# Swaps in a minibinder against a Bacteroidota four helix bundle protein

The target was a four helix bundle protein from Bacteroidota.

Target sequence: MEYIELEVWKESRIWVNNLYEITKKFPKDELYRLTSQMRRSAVSIPSNIAEGCGRRTSADTIQFLHVSRGSLYELETQLYLALDQNYVETEKHQILLSQILKCKKLLNGFINYYKIDKL

Starting binder sequence: GEELKKKKKELKAMQRMLFMLLKMAQQMRAQGEEPSPELEAQIDQLLDQQEEVFAQIEELAEEEAAAAQ

All structures and outcomes described here were predicted by computer, and none was measured in an experiment.

## Tyrosine in place of Lys8

Tyrosine in place of the binder's Lys8 was predicted to destabilize the complex relative to the starting design, the initial baseline. From the binder's first helix, the lysine had rested against target Ile116 and Leu119 and hydrogen bonded to the Leu119 backbone. The variant could not be placed reliably, but a rigid ring may have been unable to reproduce that arrangement.

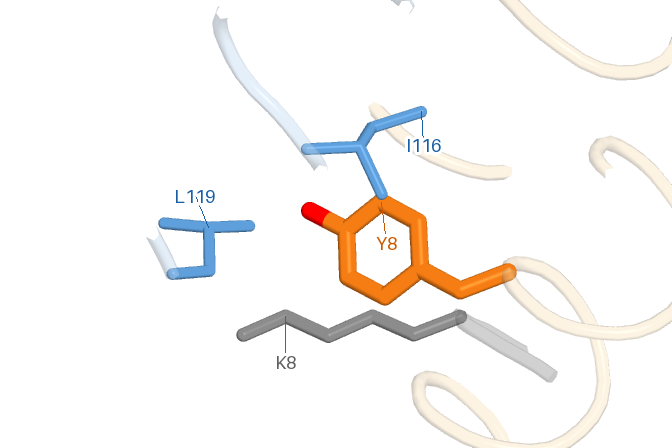
Tyrosine (orange) in place of Lys8 (gray), with target Ile116 and Leu119 (blue). The close-ups each come from a single predicted structure, whose polar contacts are dashed; some don't hold up in repeat predictions, and the text doesn't count them.

## Glutamine in place of Leu47

With glutamine in place of Leu47, on the binder's second helix, the complex was predicted to be less stable. The leucine had lain against target Lys105 and Leu106. The glutamine's contacts were uncertain, though a polar amide probably made a poorer partner for the hydrocarbon parts of those side chains.

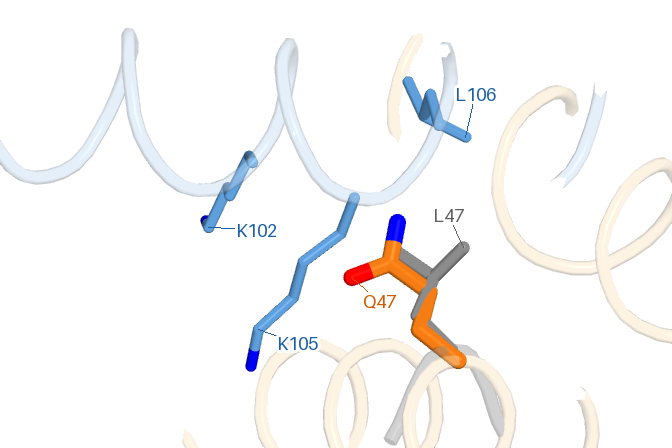
Glutamine in place of Leu47, with target Lys102, Lys105 and Leu106.

## Leucine in place of Phe19, lysine in place of Leu47

Combining leucine in place of Phe19 with lysine in place of Leu47 was predicted to destabilize the complex greatly. In the baseline, Phe19 met target Ile4 and Tyr113, while Leu47 met target Lys105 and Leu106. No dependable binding arrangement emerged. A new positive charge beside Lys105 was a plausible cause, but the two swaps were not separated.

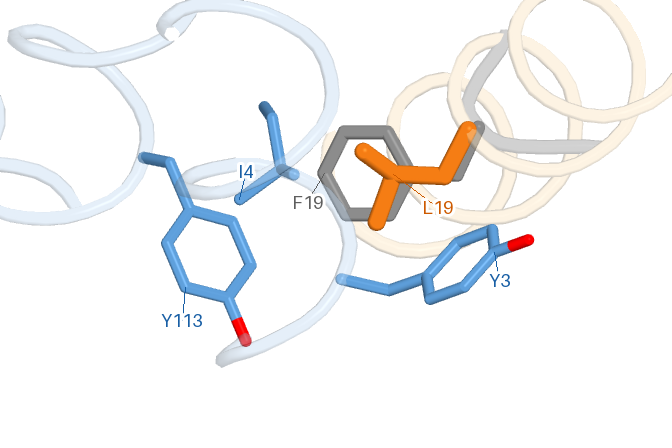
Leucine in place of Phe19, overlaid on the baseline's pose, with target Tyr3, Ile4 and Tyr113.

## Aspartate in place of Glu51, arginine in place of Glu58

A large destabilization was predicted for aspartate in place of Glu51 together with arginine in place of Glu58. On the second helix, Glu51 had hydrogen bonded to target Asn108, and Glu58 had grazed target Leu119. The shorter acid may have fallen out of reach, or the charge reversal may have mattered; the variant's placement was too uncertain to tell.

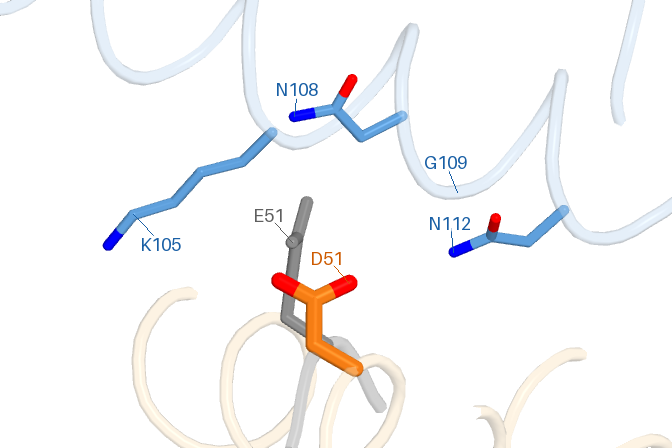
Aspartate in place of Glu51, with target Lys105, Asn108, Gly109 and Asn112.

## Arginine in place of Gln50

Arginine in place of Gln50 was predicted to destabilize the complex. The glutamine had made only glancing contact with target Gly109 and Asn112, and the arginine's contacts could not be established. A long, charged side chain may have been hard to accommodate so near the target helix.

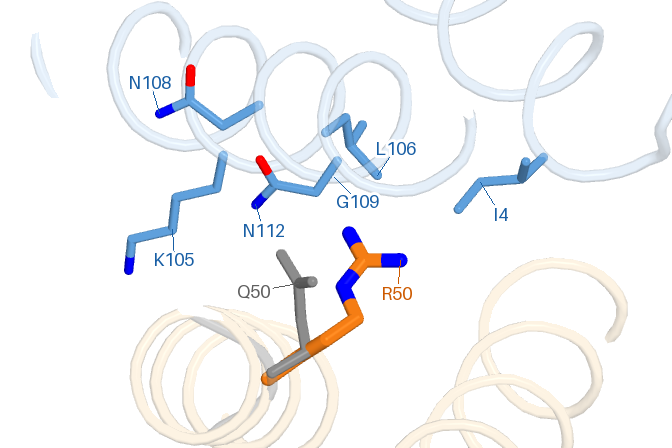
Arginine in place of Gln50, with target residues including Asn108, Gly109 and Asn112.

## Arginine in place of Lys8, serine in place of Leu22

Predicted stability fell with arginine in place of Lys8 and serine in place of Leu22. Lys8 had engaged target Ile116 and Leu119, while Leu22 had sat against target Glu7 and Leu106. The variant had no well-defined position on the target. Small, polar serine may have left Leu106 uncovered, although the arginine could also have contributed.

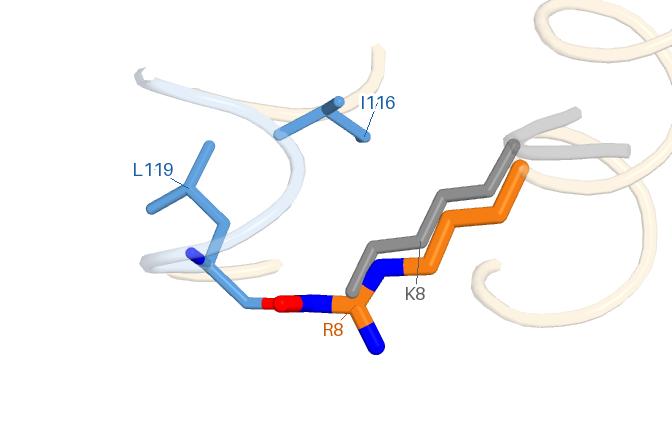
Arginine in place of Lys8, with target Ile116 and Leu119.

## Arginine in place of Lys12, valine in place of Ile57

Arginine in place of Lys12, paired with valine in place of Ile57, was predicted to stabilize the complex. The arginine kept the lysine's contact with target Ile116 and its salt bridge to target Asp117. The valine only brushed target Leu119, which the isoleucine had met more fully. Arginine's broad charged group can pair well with a carboxylate, but the contacts did not explain the gain. Both swaps entered the baseline.

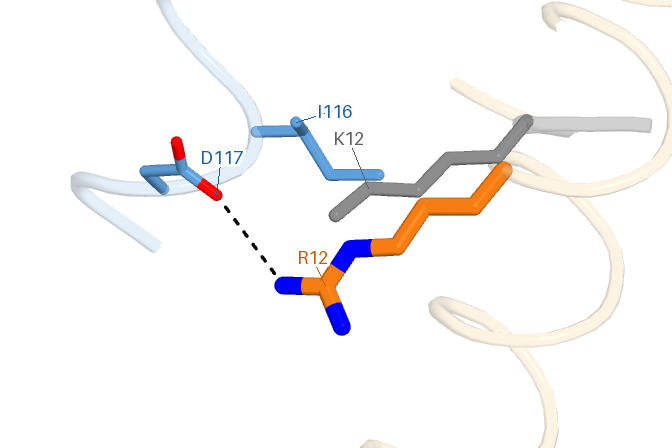
Arginine in place of Lys12, with target Ile116 and Asp117.

## Tyrosine in place of Glu40, isoleucine in place of Ala61

Tyrosine in place of Glu40 and isoleucine in place of Ala61 were together predicted to destabilize the complex. The tyrosine touched target Lys102 without replacing the glutamate's salt bridge to it, and the isoleucine made less contact with target Leu119 than alanine had. Elsewhere, binder Lys8 lost its contact with target Ile116 and its hydrogen bond to Leu119, and binder Arg12 lost its salt bridge to target Asp117. These scattered losses probably added up.

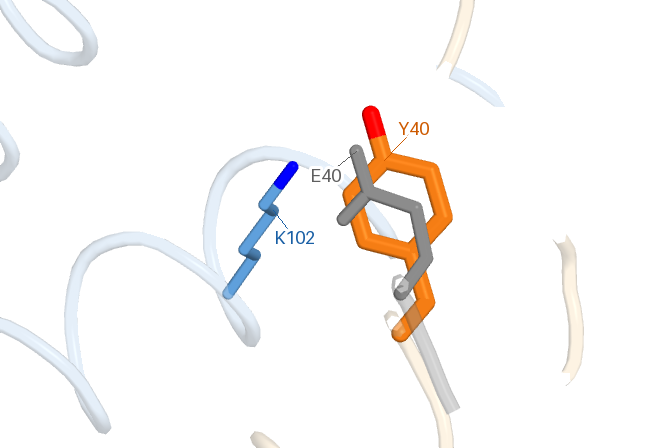
Tyrosine in place of Glu40, with target Lys102.

## Threonine in place of Gln15, leucine in place of Lys23

The variant with threonine in place of Gln15 and leucine in place of Lys23 was predicted to form a far less stable complex. The original side chains had leaned on target Tyr113 and Tyr3, respectively, and their replacements could not be located with confidence. Threonine, short and branched near the backbone, may have both lost reach and weakened the helix, though its share was unknown.

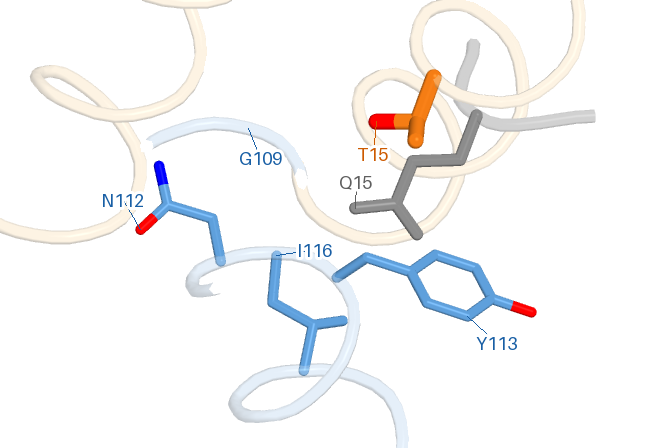
Threonine in place of Gln15, with target Gly109, Asn112, Tyr113 and Ile116.

## Tyrosine in place of Gln15

Tyrosine in place of Gln15 was predicted to stabilize the complex. It retained the contact with target Tyr113, added a hydrogen bond to that residue's backbone and reached target Asn112. Binder Gln50 also gained a hydrogen bond to Asn112, while binder Lys8 slipped off target Ile116. The ring probably helped by covering more of the target helix while still offering a polar group. This variant became the baseline.

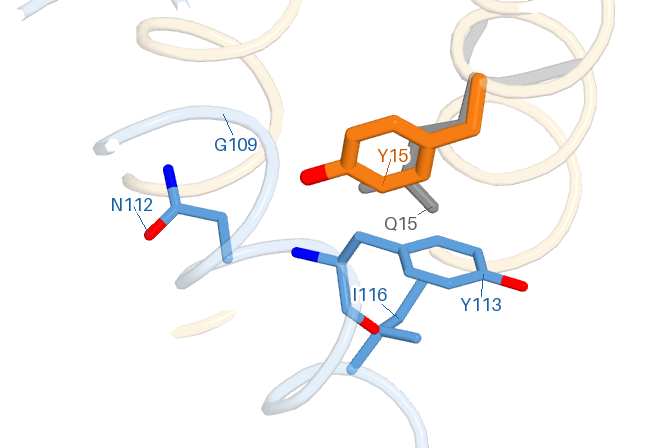
Tyrosine in place of Gln15, with target Gly109, Asn112, Tyr113 and Ile116.

## Tyrosine in place of Arg12, asparagine in place of Phe54

Predicted stability dropped sharply with tyrosine in place of Arg12 and asparagine in place of Phe54. Arg12 had touched target Ile116 and paired with Asp117, while Phe54 had spanned target Asn112, Lys115 and Leu119. The new interface was poorly defined, but losing the charge, the broad nonpolar ring or both could account for the result.

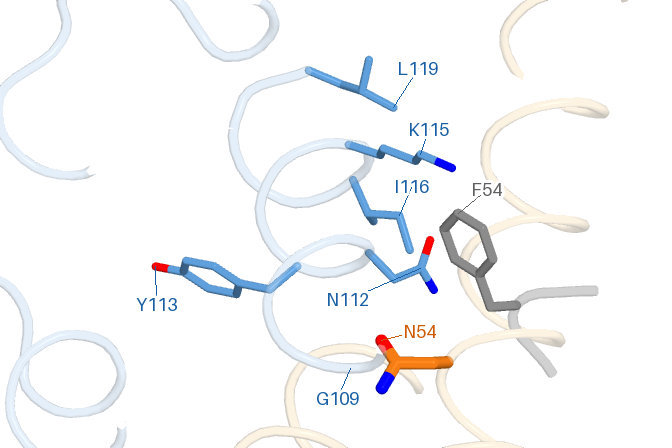
Asparagine in place of Phe54, with target residues including Asn112, Lys115 and Leu119.

## Tyrosine in place of Gln26 and of Val57

Tyrosines in place of Gln26 and Val57 left predicted stability about unchanged. Tyr26 kept the contact with target Lys10 and added target Tyr3 and Leu6; Tyr57 kept target Leu119 and added target Ile116. Binder Lys8 regained Ile116, but binder Phe54 lost Leu119. The extra contacts brought no clear benefit, and neither swap was kept.

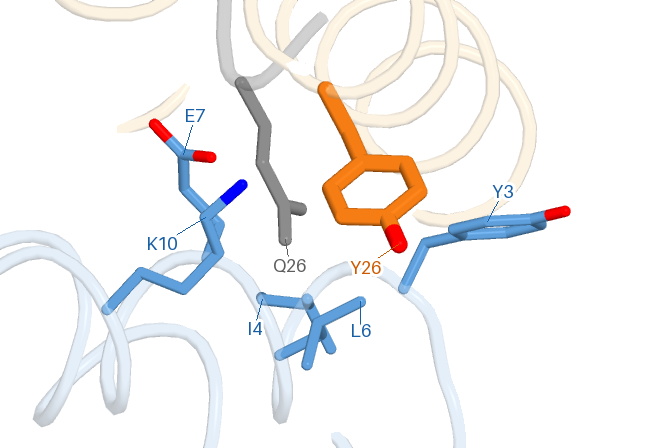
Tyrosine in place of Gln26, with target residues including Tyr3, Leu6 and Lys10.

## Proline in place of Phe19, tyrosine in place of Phe54

Proline in place of Phe19, alongside tyrosine in place of Phe54, was predicted to destabilize the complex. Position 19 traded target Tyr113 for Tyr3, Ile4 and Glu7, while Tyr54 kept the phenylalanine's partners. Binder Lys8, Leu18 and Lys23 gained contacts, but binder Asp44 lost its salt bridge to target Lys105, and binder Gln50 its hydrogen bond to target Asn112. Proline may have distorted the first helix, though neither swap was tested alone.

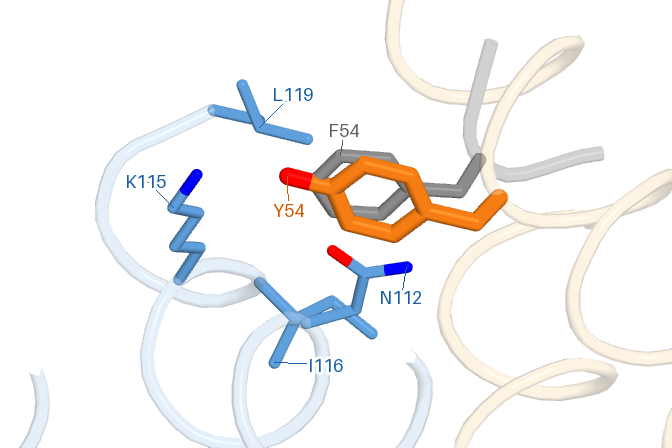
Tyrosine in place of Phe54, with target Asn112, Lys115, Ile116 and Leu119.

## Lysine in place of Arg29

Lysine in place of Arg29 made little difference to predicted stability. It preserved the salt bridge to target Glu11 and avoided the arginine's close approach to positively charged target Lys102. Either basic residue appeared adequate, and the baseline retained arginine.

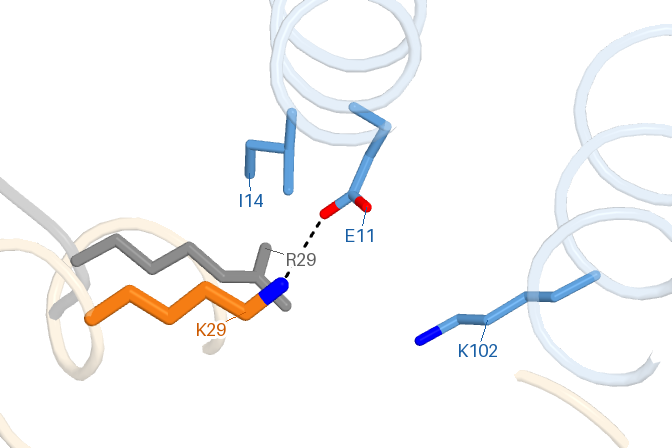
Lysine in place of Arg29, with target Glu11, Ile14 and Lys102.

## Alanine in place of Phe19, isoleucine in place of Gln50

A more stable complex was predicted with alanine in place of Phe19 and isoleucine in place of Gln50. The alanine sat against target Tyr3 and Ile4 instead of Tyr113. The isoleucine gave up the hydrogen bond to target Asn112 and found no consistent partner. Binder Tyr15 left Asn112 to lie against target Gly109 and hydrogen bond to its backbone. Binder Lys8 recovered target Ile116, and binder Arg29 no longer lay near target Lys102. Removing the bulky ring may have let the first helix settle more snugly, but the gain belonged to the pair, and both were kept.

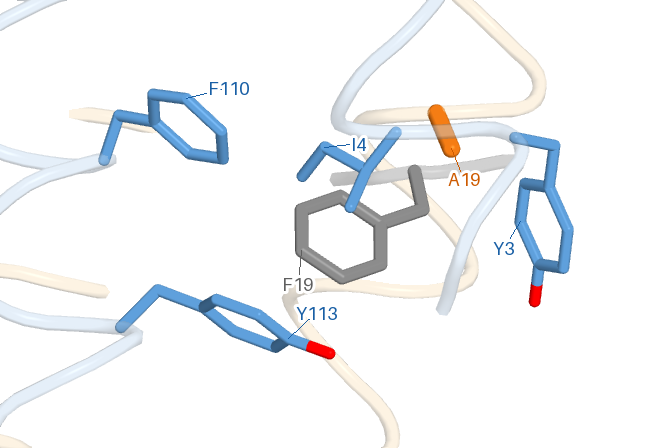
Alanine in place of Phe19, with target Tyr3, Ile4, Phe110 and Tyr113.

## Valine in place of Tyr15, tyrosine in place of Ala25

Valine in place of Tyr15, with tyrosine in place of Ala25, was predicted to destabilize the complex severely. Tyr15 had covered target Gly109, Tyr113 and Ile116 and hydrogen bonded to the backbones of Gly109 and Tyr113, whereas Ala25 had scarcely reached target Glu11. The variant's geometry was unresolved. Valine's lack of reach and of a hydroxyl probably mattered, though crowding at position 25 remained possible.

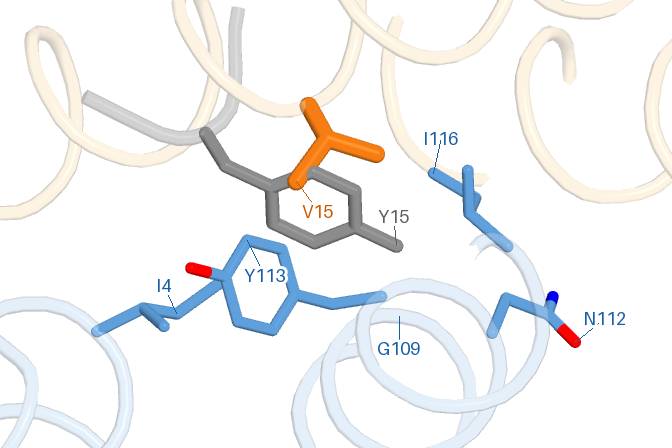
Valine in place of Tyr15, with target residues including Gly109, Tyr113 and Ile116.

## The resulting design

The best design carried arginine in place of Lys12, tyrosine in place of Gln15, alanine in place of Phe19, isoleucine in place of Gln50 and valine in place of Ile57. Its complex was predicted to be far more stable than the starting one, with a confidently modelled interface.

Final binder sequence: GEELKKKKKELRAMYRMLAMLLKMAQQMRAQGEEPSPELEAQIDQLLDQIEEVFAQVEELAEEEAAAAQ

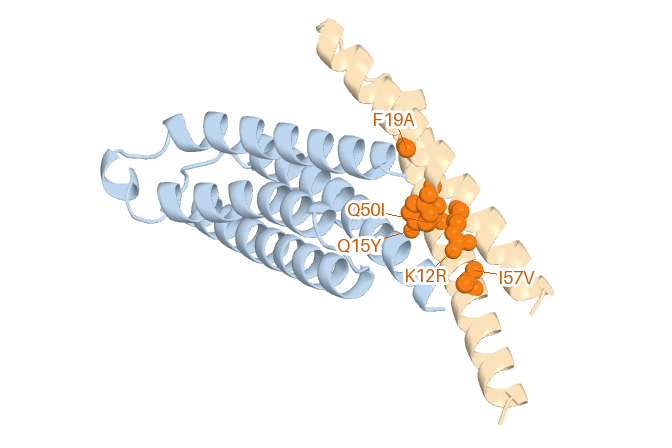
The whole final complex, with the target pale blue, the binder pale orange and side chains that differ from the start as orange spheres.

## What the predictions favored

The predictions favored tyrosine at binder position 15, the only swap to help on its own, with its ring and hydroxyl engaging the target helix at Gly109 and Tyr113. Nonpolar contacts flanked it: binder Leu22 and Leu47 covered target Leu106, binder Leu11 met target Ile116, and binder Phe54, Val57 and Ala61 gathered around target Leu119.

Complementary charges completed the modelled interface, with binder Arg12 opposite target Asp117, either basic residue at binder position 29 opposite target Glu11, and binder Asp44 and Asp48 opposite target Lys105. Binder Lys8 reached the target backbone at Leu119. A small residue at position 19 and a nonpolar one at 50 were favored as a pair, as were Arg12 and Val57.

The clearest binder swaps to avoid were tyrosine at 8, glutamine at 47 and arginine at 50. Paired swaps argued more tentatively against short, branched residues at 15, proline at 19, small polar residues at 22 or 54, and replacing the glutamates at 40, 51 and 58. Extra aromatic bulk at 26 and 57 brought no predicted gain.